# A nanobody against a Flavobacteriaceae aspartyl protease

An aspartate sits in a loop of the target, an aspartyl protease from Flavobacteriaceae, just ahead of three hydrophobic residues. It offers a nanobody both a carboxylate and a stretch of backbone to hydrogen-bond with. Nothing here rests on measurement: every structure and every outcome is computed.

Target sequence: MSDKEIEIRLDLKIDEHGFFYTNMDISKNDLSKTAYNCKVIIDTGASTSLIKPHLAENINIIRYGETNISNPLSLERERTNAYEVNLSNDLIMIPKLKCIEMKDLLYPADFLIGINVIKHYDFHWDSLNKNAYMVFRNKNHDV

Starting nanobody: QVQLQESGGGLVQAGGSLRLSCAASGNTLGLLVLGWYRQAPGKEREFVAAISYGGTAVYADSVKGRFTISRDNAKNTVYLQMNSLKPEDTAVYYCASLSRRYWGQGTQVTVSS

Structure prediction before any mutation:
């Protein structure tokens, strides 16, 4: 069989606050612990991916390390926990996805996918038909 | 409307090998990430391995290095090659979608010491 590039389309929903989202499972990379059917926002305005701190604790994700973030209103860098997780549903699987803790617990989501991931895929918004989707390709970034 | 059918289970001595197959049929366009789970008597089902449509695989720590998941997309079939089998690998092995909404009927694997 010839090896063909395959495009996988993940349709996105829009919540009552205007965030694009999908539902995915969030797990340790070995899938020994899984949070099922989590709300995952796609946010091109975020430079990194974020995980709700309580969720990271509940699935006992091994902390990958600490990283520093800059506050533009402060001269001090802030420490925050960094993790690697597996995101999956029946269409795609993104293992070893790097993320940091959400600092704002009022986000209406369990996880936020930022530019660190989105930049590897095509994001589409069709305002006429009110639909959005991401396109994943098996030859450019493994899914 | 989706069917997952396992095959290849059986009785094997410790240290031996088996190859499981999972054939997917029906409306499978939404089932691109497939995997294997297992359930030993008196235990909960546990994750074994999963594979994406593009061939990325993840494994439970207990089987890493001994089991290999693969797929043939033209046949809609996923395989689990099980090497260096141990008595604790004895279980019913299920093929499933990664969301766990669709399950096969299971195939028995028994590893004798």
């Amino acid at each position: 069989m010839s090896d063909k590039e395959i495009e996988i389309r993940l349709d996105l929903k829009i919540d009552e606050h205007g965030f694009f989202y999908t539902n995915m499972d969030i797990s340790k990379n070995d899938l020994s612990k899984t949070a099922y059917n989590c709300k995952v926002i796609i946010d091109t305005g975020a430079s990194t991916s974020l995980i709700k701190p309580h969720l990271a604790e509940n699935i006992n994700i091994i902390r990958y390390g600490e990283t520093n973030i800059s506050n533009p209103l402060s001269l001090e860098r802030e420490r925050t926990n960094a993790y690697e997780v597996n995101l999956s549903n029946d269409l795609i699987m993104i293992p070893k996805l790097k993320c940091i803790e959400m600092k704002d617990l009022l986000y209406p989501a369990d996880f936020l996918i930022g530019i660190n991931v989105i930049k590897h895929y095509d994001f589409h918004w069709d305002s006429l038909n009110k639909n959005a989707y991401m396109v994943f390709r098996n030859k450019n970034h493994d899914v | 409307q989706v069917q997952l059918q396992e095959s290849g289970g059986g009785l094997v001595q410790a240290g031996g090998s088996l190859r499981l197959s999972c054939a997917a049929s029906g409306n499978t366009l939404g089932l691109l990430v497939l995997g294997w789970y297992r359930q030993a008597p008196g235990k909960e089902r546990e994750f074994v391995a999963a594979i994406s449509y593009g061939g990325t695989a993840v494994y439970a720590d207990s089987v890493k290095g001994r089991f290999t998941i693969s797929r043939d997309n033209a046949k809609n079939t996923v395989y689990l090659q099980m090497n260096s089998l141990k008595p604790e690998d004895t279980a019913v092995y299920y093929c499933a979608s990664l969301s766990r909404r669709y399950w096969g009927q299971g195939t028995q694997v028994t590893v004798s010491s």

Numbering is sequential along each chain and follows no antibody scheme, which makes the aspartate target D90. Residues belong to the binder unless marked as the target's. Each mutant is built on, and compared with, the best design so far, called the reference.

## 1. V33→P

Taken on its own, V33→P is predicted to disfavor binding strongly. In CDR1, V33 makes a backbone-to-backbone hydrogen bond with target D90 and lies against target D90, L91, I92 and M93. The mutant cannot be placed reliably. Proline has no amide hydrogen and restricts the backbone, so it probably upsets that pairing.

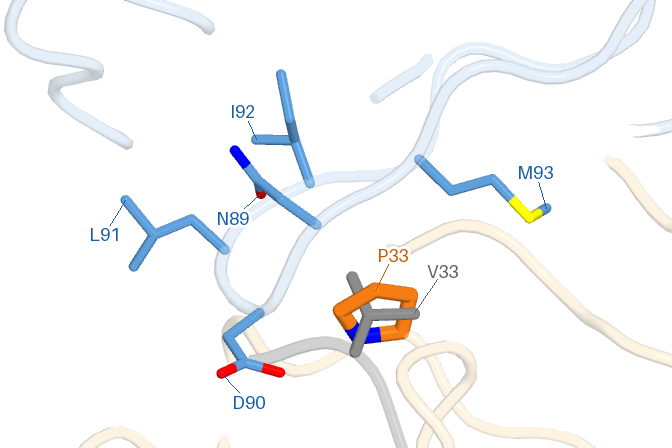
V33→P beside target N89 to M93, with the old side chain gray, the new one orange and target residues blue. Here and below, any dashes link polar atoms that lie close in one sampled model; only those that persist from model to model count as bonds in the text.

## 2. G30→P

Upon G30→P, the complex is expected to form less readily. G30 only grazes target D90 and L91, and proline makes no steady contact. Nearby, L32 loses its backbone hydrogen bond with target D90 and its contact with target I8, suggesting that proline reshapes CDR1.

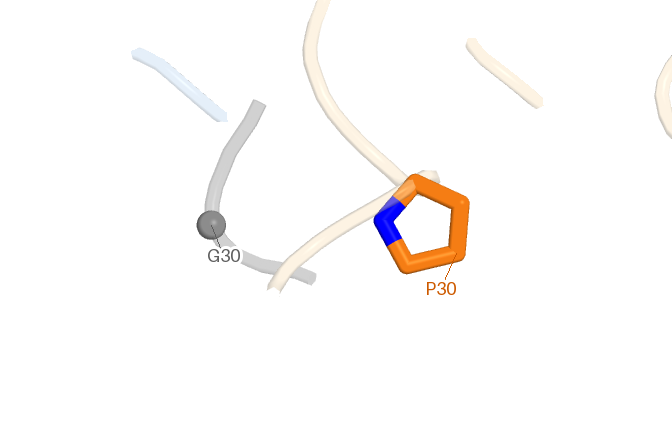
G30→P, with the old binder laid onto the new pose and no target residue near enough to draw.

## 3. L31→Y + V33→P

Relative to the reference, L31→Y + V33→P makes the predicted interaction much weaker. Both original residues touch target D90, and no dependable pose emerges for the mutant. V33→P alone is already very costly, so this tells us little about the tyrosine.

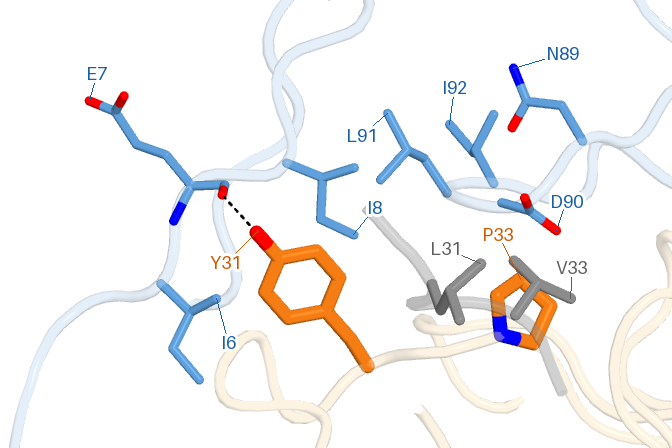
L31→Y + V33→P near target I6 to I8 and N89 to I92.

## 4. L31→R

By itself, L31→R appears binding-neutral in the model. Leucine's contact with target D90 gives way to a hydrogen bond from arginine to the backbone of target E7, while L32 loses its backbone bond with target D90. Gains and losses may cancel, and the starting design remains the reference.

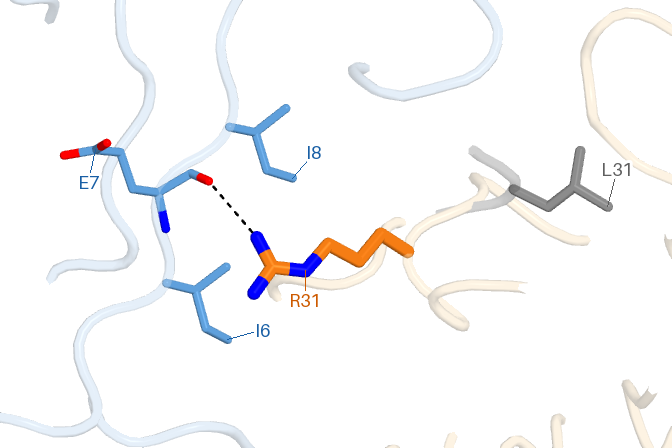
L31→R near target I6, E7 and I8, with the old binder laid onto the new pose.

## 5. L32→S + V58→T

With L32→S + V58→T, the complex is predicted to form far less readily. L32 rests on target I8 and L91, and V58 in CDR2 on target L31 and M93. The mutant finds no convincing pose. Both substitutions bring hydroxyls to hydrophobic contacts, a plausible cost, but their shares cannot be separated.

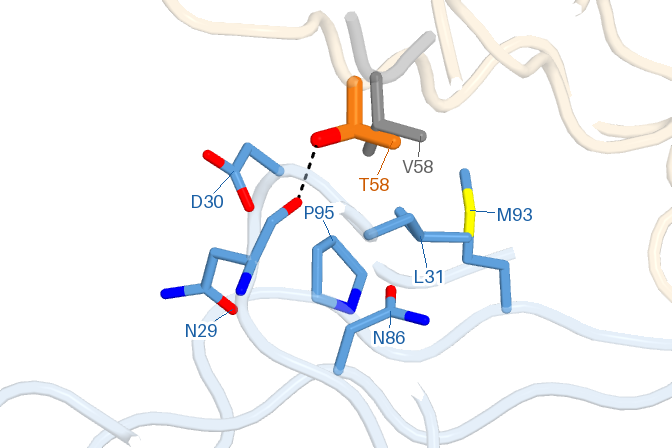
V58→T with target N29, D30, L31, N86, M93 and P95.

## 6. L31→Y + G54→I

Against the reference, L31→Y + G54→I makes the computed interaction stronger, and both substitutions are carried forward. Position 31 moves from target D90 to target I8. Position 54 trades a backbone hydrogen bond with target V143 for packing against target I6, F136, R137 and N138.

Y53 also reaches target I8, and A50 target M93, although L32 loses its hydrophobic contacts and its backbone bond. Burying more nonpolar surface is the likely benefit, but neither substitution can be credited alone.

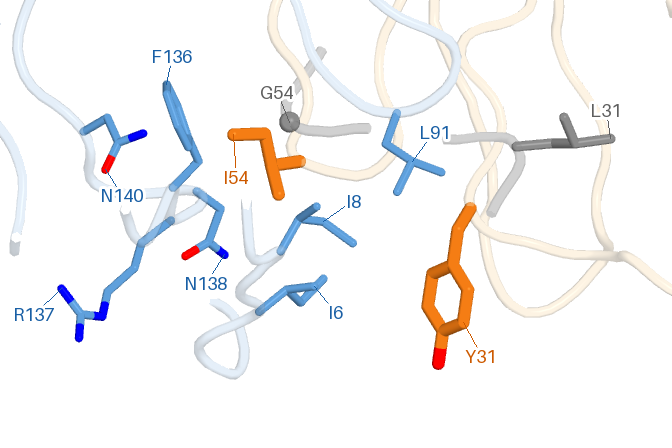
L31→Y + G54→I with target I6, I8, L91, F136 to N138 and N140.

## 7. R100→K

Taken alone, R100→K is predicted to favor binding, and it joins the reference. This CDR3 arginine hydrogen-bonds to target Y36, whereas lysine hardly reaches that residue. The contacts do not explain the gain.

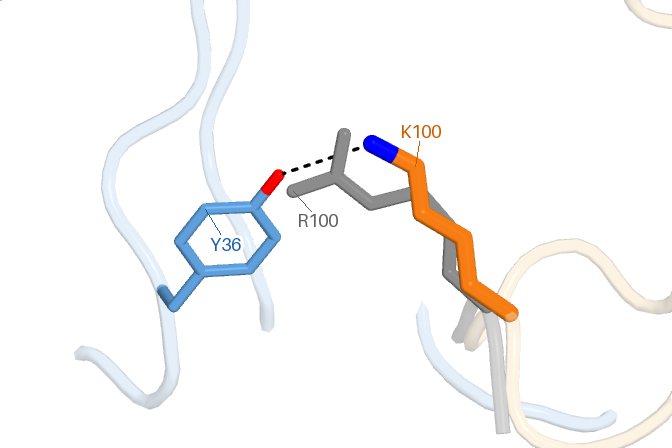
R100→K beside target Y36.

## 8. S52→I

Upon S52→I, the modelled complex forms far less readily. S52 in CDR2 only brushes target L91 and M93, and with isoleucine there is no trustworthy pose to inspect. Despite the hydrophobic neighbors, a bulky side chain branched so near the backbone may not fit.

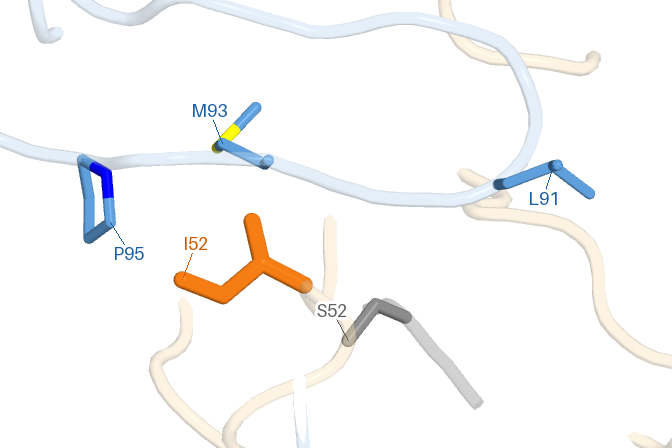
S52→I near target L91, M93 and P95.

## 9. T56→S

Relative to the reference, T56→S makes the predicted interaction much weaker. T56 leans on target P95, while serine merely skims target M93, and I54 loses target I6. The threonine methyl may help seat CDR2, which could explain so large a penalty for so small a change.

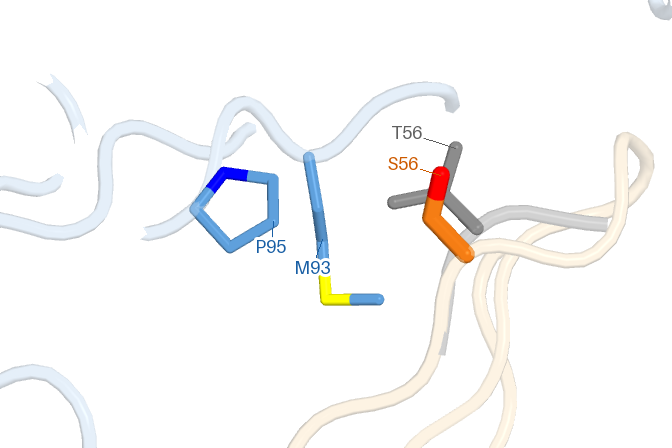
T56→S with target M93 and P95.

## 10. S99→Y

On its own, S99→Y is expected to disfavor binding. S99 in CDR3 hydrogen-bonds to target D90. Tyrosine lies against target D25, N89 and D90 without making that bond. On this acidic, polar patch, a ring seems a poor exchange for a well-placed small hydroxyl.

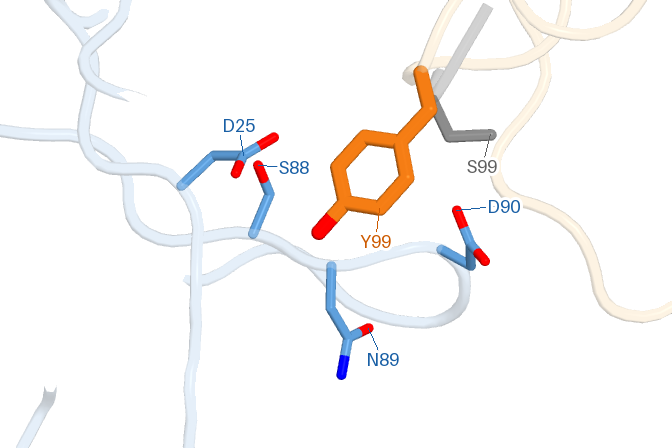
S99→Y with target D25, S88, N89 and D90.

## 11. V33→S

After V33→S, the complex is predicted to form less readily. Serine keeps the backbone pairing with target D90 and adds hydrogen bonds to the backbone of target D90 and L91, but valine's packing against target D90 to M93 is gone. Extra polar bonds apparently cannot repay the lost hydrophobic contact.

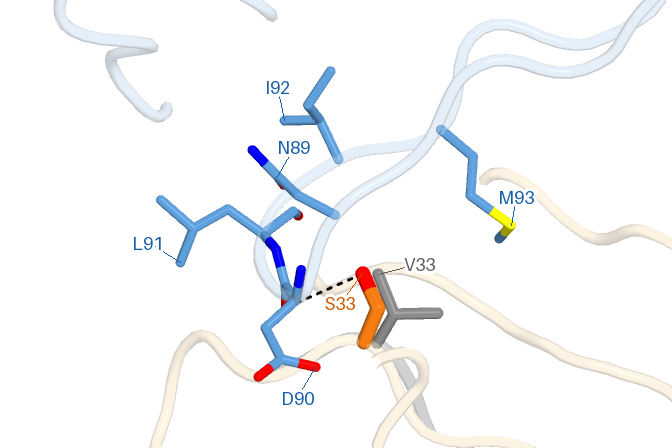
V33→S alongside target N89 to M93.

## 12. Y53→W

Compared with the reference, Y53→W weakens the computed interaction. Both rings sit on target I6 and I8, so the larger indole finds no new partner. The contacts leave the loss unexplained.

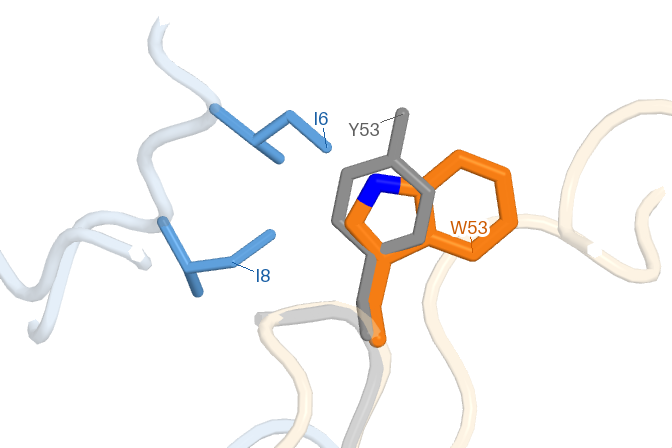
Y53→W with target I6 and I8.

## 13. S52→D

Taken on its own, S52→D is predicted to favor binding, and it is kept. Where serine scarcely meets target L91 and M93, aspartate fits against target I92 and hydrogen-bonds to the backbone of target M93. Given the isoleucine result, this position seems to suit a compact acceptor long enough to reach a backbone amide.

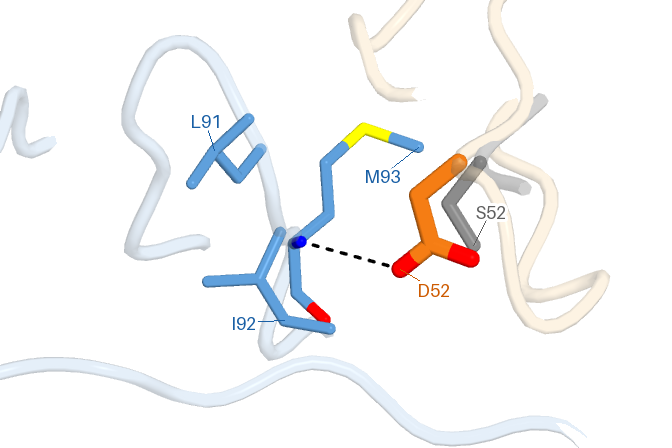
S52→D beside target L91, I92 and M93.

## 14. I54→L

Upon I54→L, the modelled complex forms about as readily, so isoleucine stays. Leucine keeps the contacts with target I6, E7, I8, F136, R137 and N138, dropping only target I92. This patch seems to accept aliphatic bulk with either branching pattern.

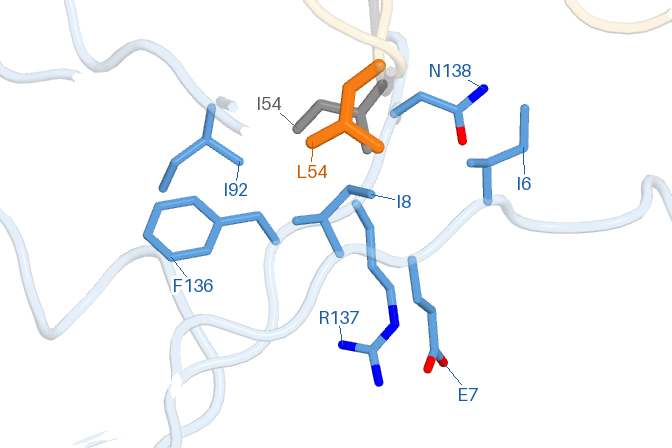
I54→L among target I6 to I8, I92 and F136 to N138.

## 15. Y31→V + L98→E

Relative to the reference, Y31→V + L98→E leaves the predicted interaction about as strong, and neither substitution is kept. Position 31 gives up target I8 and only grazes target D90. Position 98 leaves target L31 and M93 for target S88 and N89, hydrogen-bonding to the serine but approaching the like charges of target D25 and D90. New backbone hydrogen bonds from L32, E98 and S99 to target D90 may offset the costs.

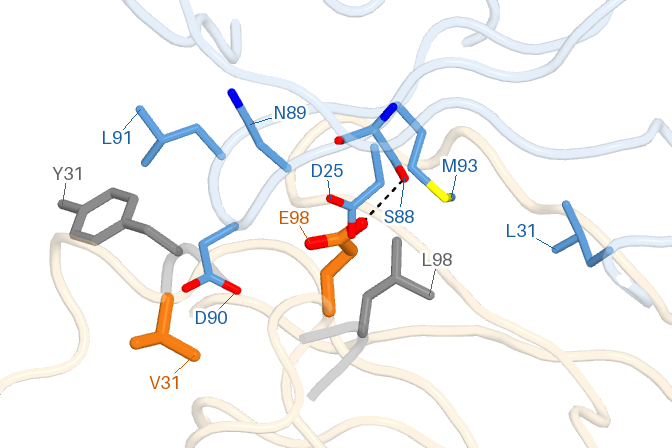
Y31→V + L98→E with target D25, L31, S88 to L91 and M93.

## 16. V33→P

Made alone on the present reference, V33→P is predicted to disfavor binding. This time there is a pose to read. Proline still touches target D90 and L91 but loses the backbone hydrogen bond and the contacts with target I92 and M93. S99 also releases target D90. These losses support the reading of the first mutant.

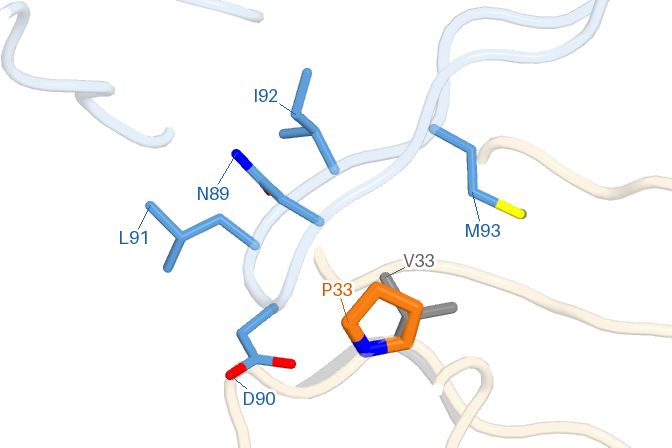
V33→P with target N89 to M93.

## 17. Y53→F + L98→M

With Y53→F + L98→M, the complex is expected to form less readily. Phenylalanine stays on target I6 and I8, and methionine keeps target L31 and M93 while adding target S88 and N89. The contacts offer no clear cause, and neither substitution can be singled out.

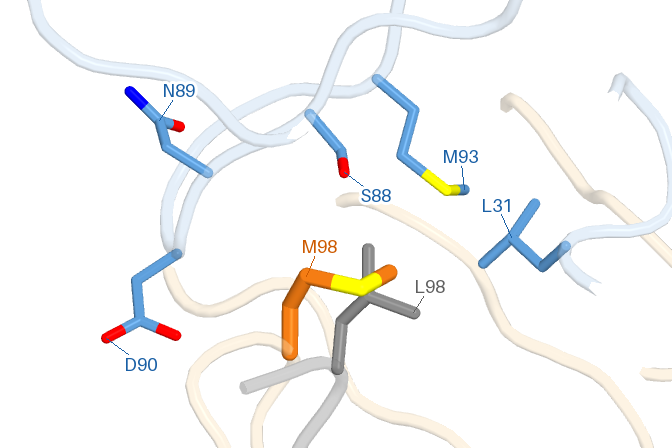
L98→M with target L31, S88 to D90 and M93.

## 18. V33→L

Against the reference, V33→L makes the predicted interaction much weaker. Leucine preserves the backbone hydrogen bond and the contacts with target L91, I92 and M93, but neither it nor L32 now packs against target D90. Hydrophobicity seems insufficient here, and valine's compact shape probably matters too.

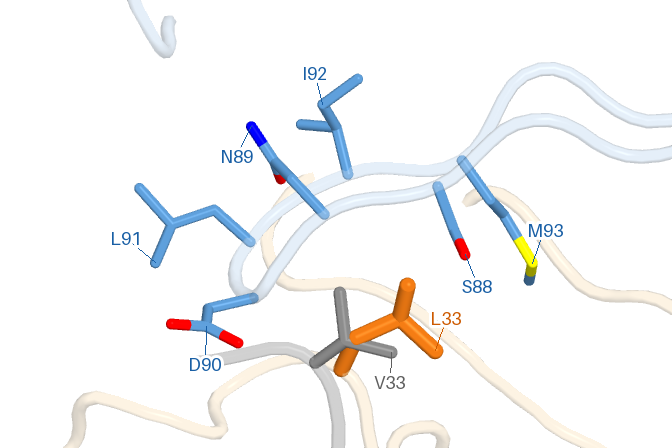
V33→L alongside target S88 to M93.

## What this target wants from a binder

The best design carries L31→Y + S52→D + G54→I + R100→K. It is predicted to bind far better than the starting nanobody, with a confidently modelled interface.

Final sequence: QVQLQESGGGLVQAGGSLRLSCAASGNTLGYLVLGWYRQAPGKEREFVAAIDYIGTAVYADSVKGRFTISRDNAKNTVYLQMNSLKPEDTAVYYCASLSKRYWGQGTQVTVSS

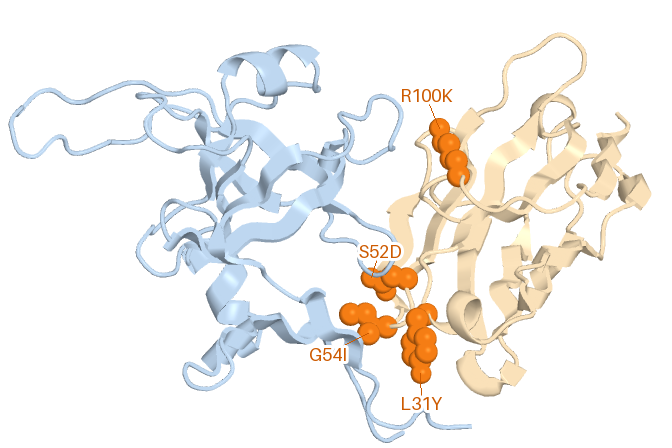
The final complex, with the target pale blue, the binder pale orange and side chains that differ from the start as orange spheres.

The predictions favor a binder anchored on the target loop from D90 to M93. Valine at position 33 supplies backbone pairing and close hydrophobic packing, aspartate at 52 reaches the backbone of target M93, and serine at 99 offers a small hydroxyl to target D90.

Around that center they favor nonpolar cover: isoleucine or leucine at 54 against target I6 and F136, tyrosine at 53 over target I6 and I8, and threonine at 56 on target P95. V58 and L98 cover target L31 and M93, though neither is tested alone. Position 31 looks more tolerant, and lysine is preferred to arginine at 100 for no visible reason.

The predictions argue against proline at 30 or 33, serine or leucine at 33, isoleucine at 52, tryptophan at 53, serine at 56 and tyrosine at 99. Even conservative swaps can be costly on this surface, and added contacts do not by themselves mean better predicted binding.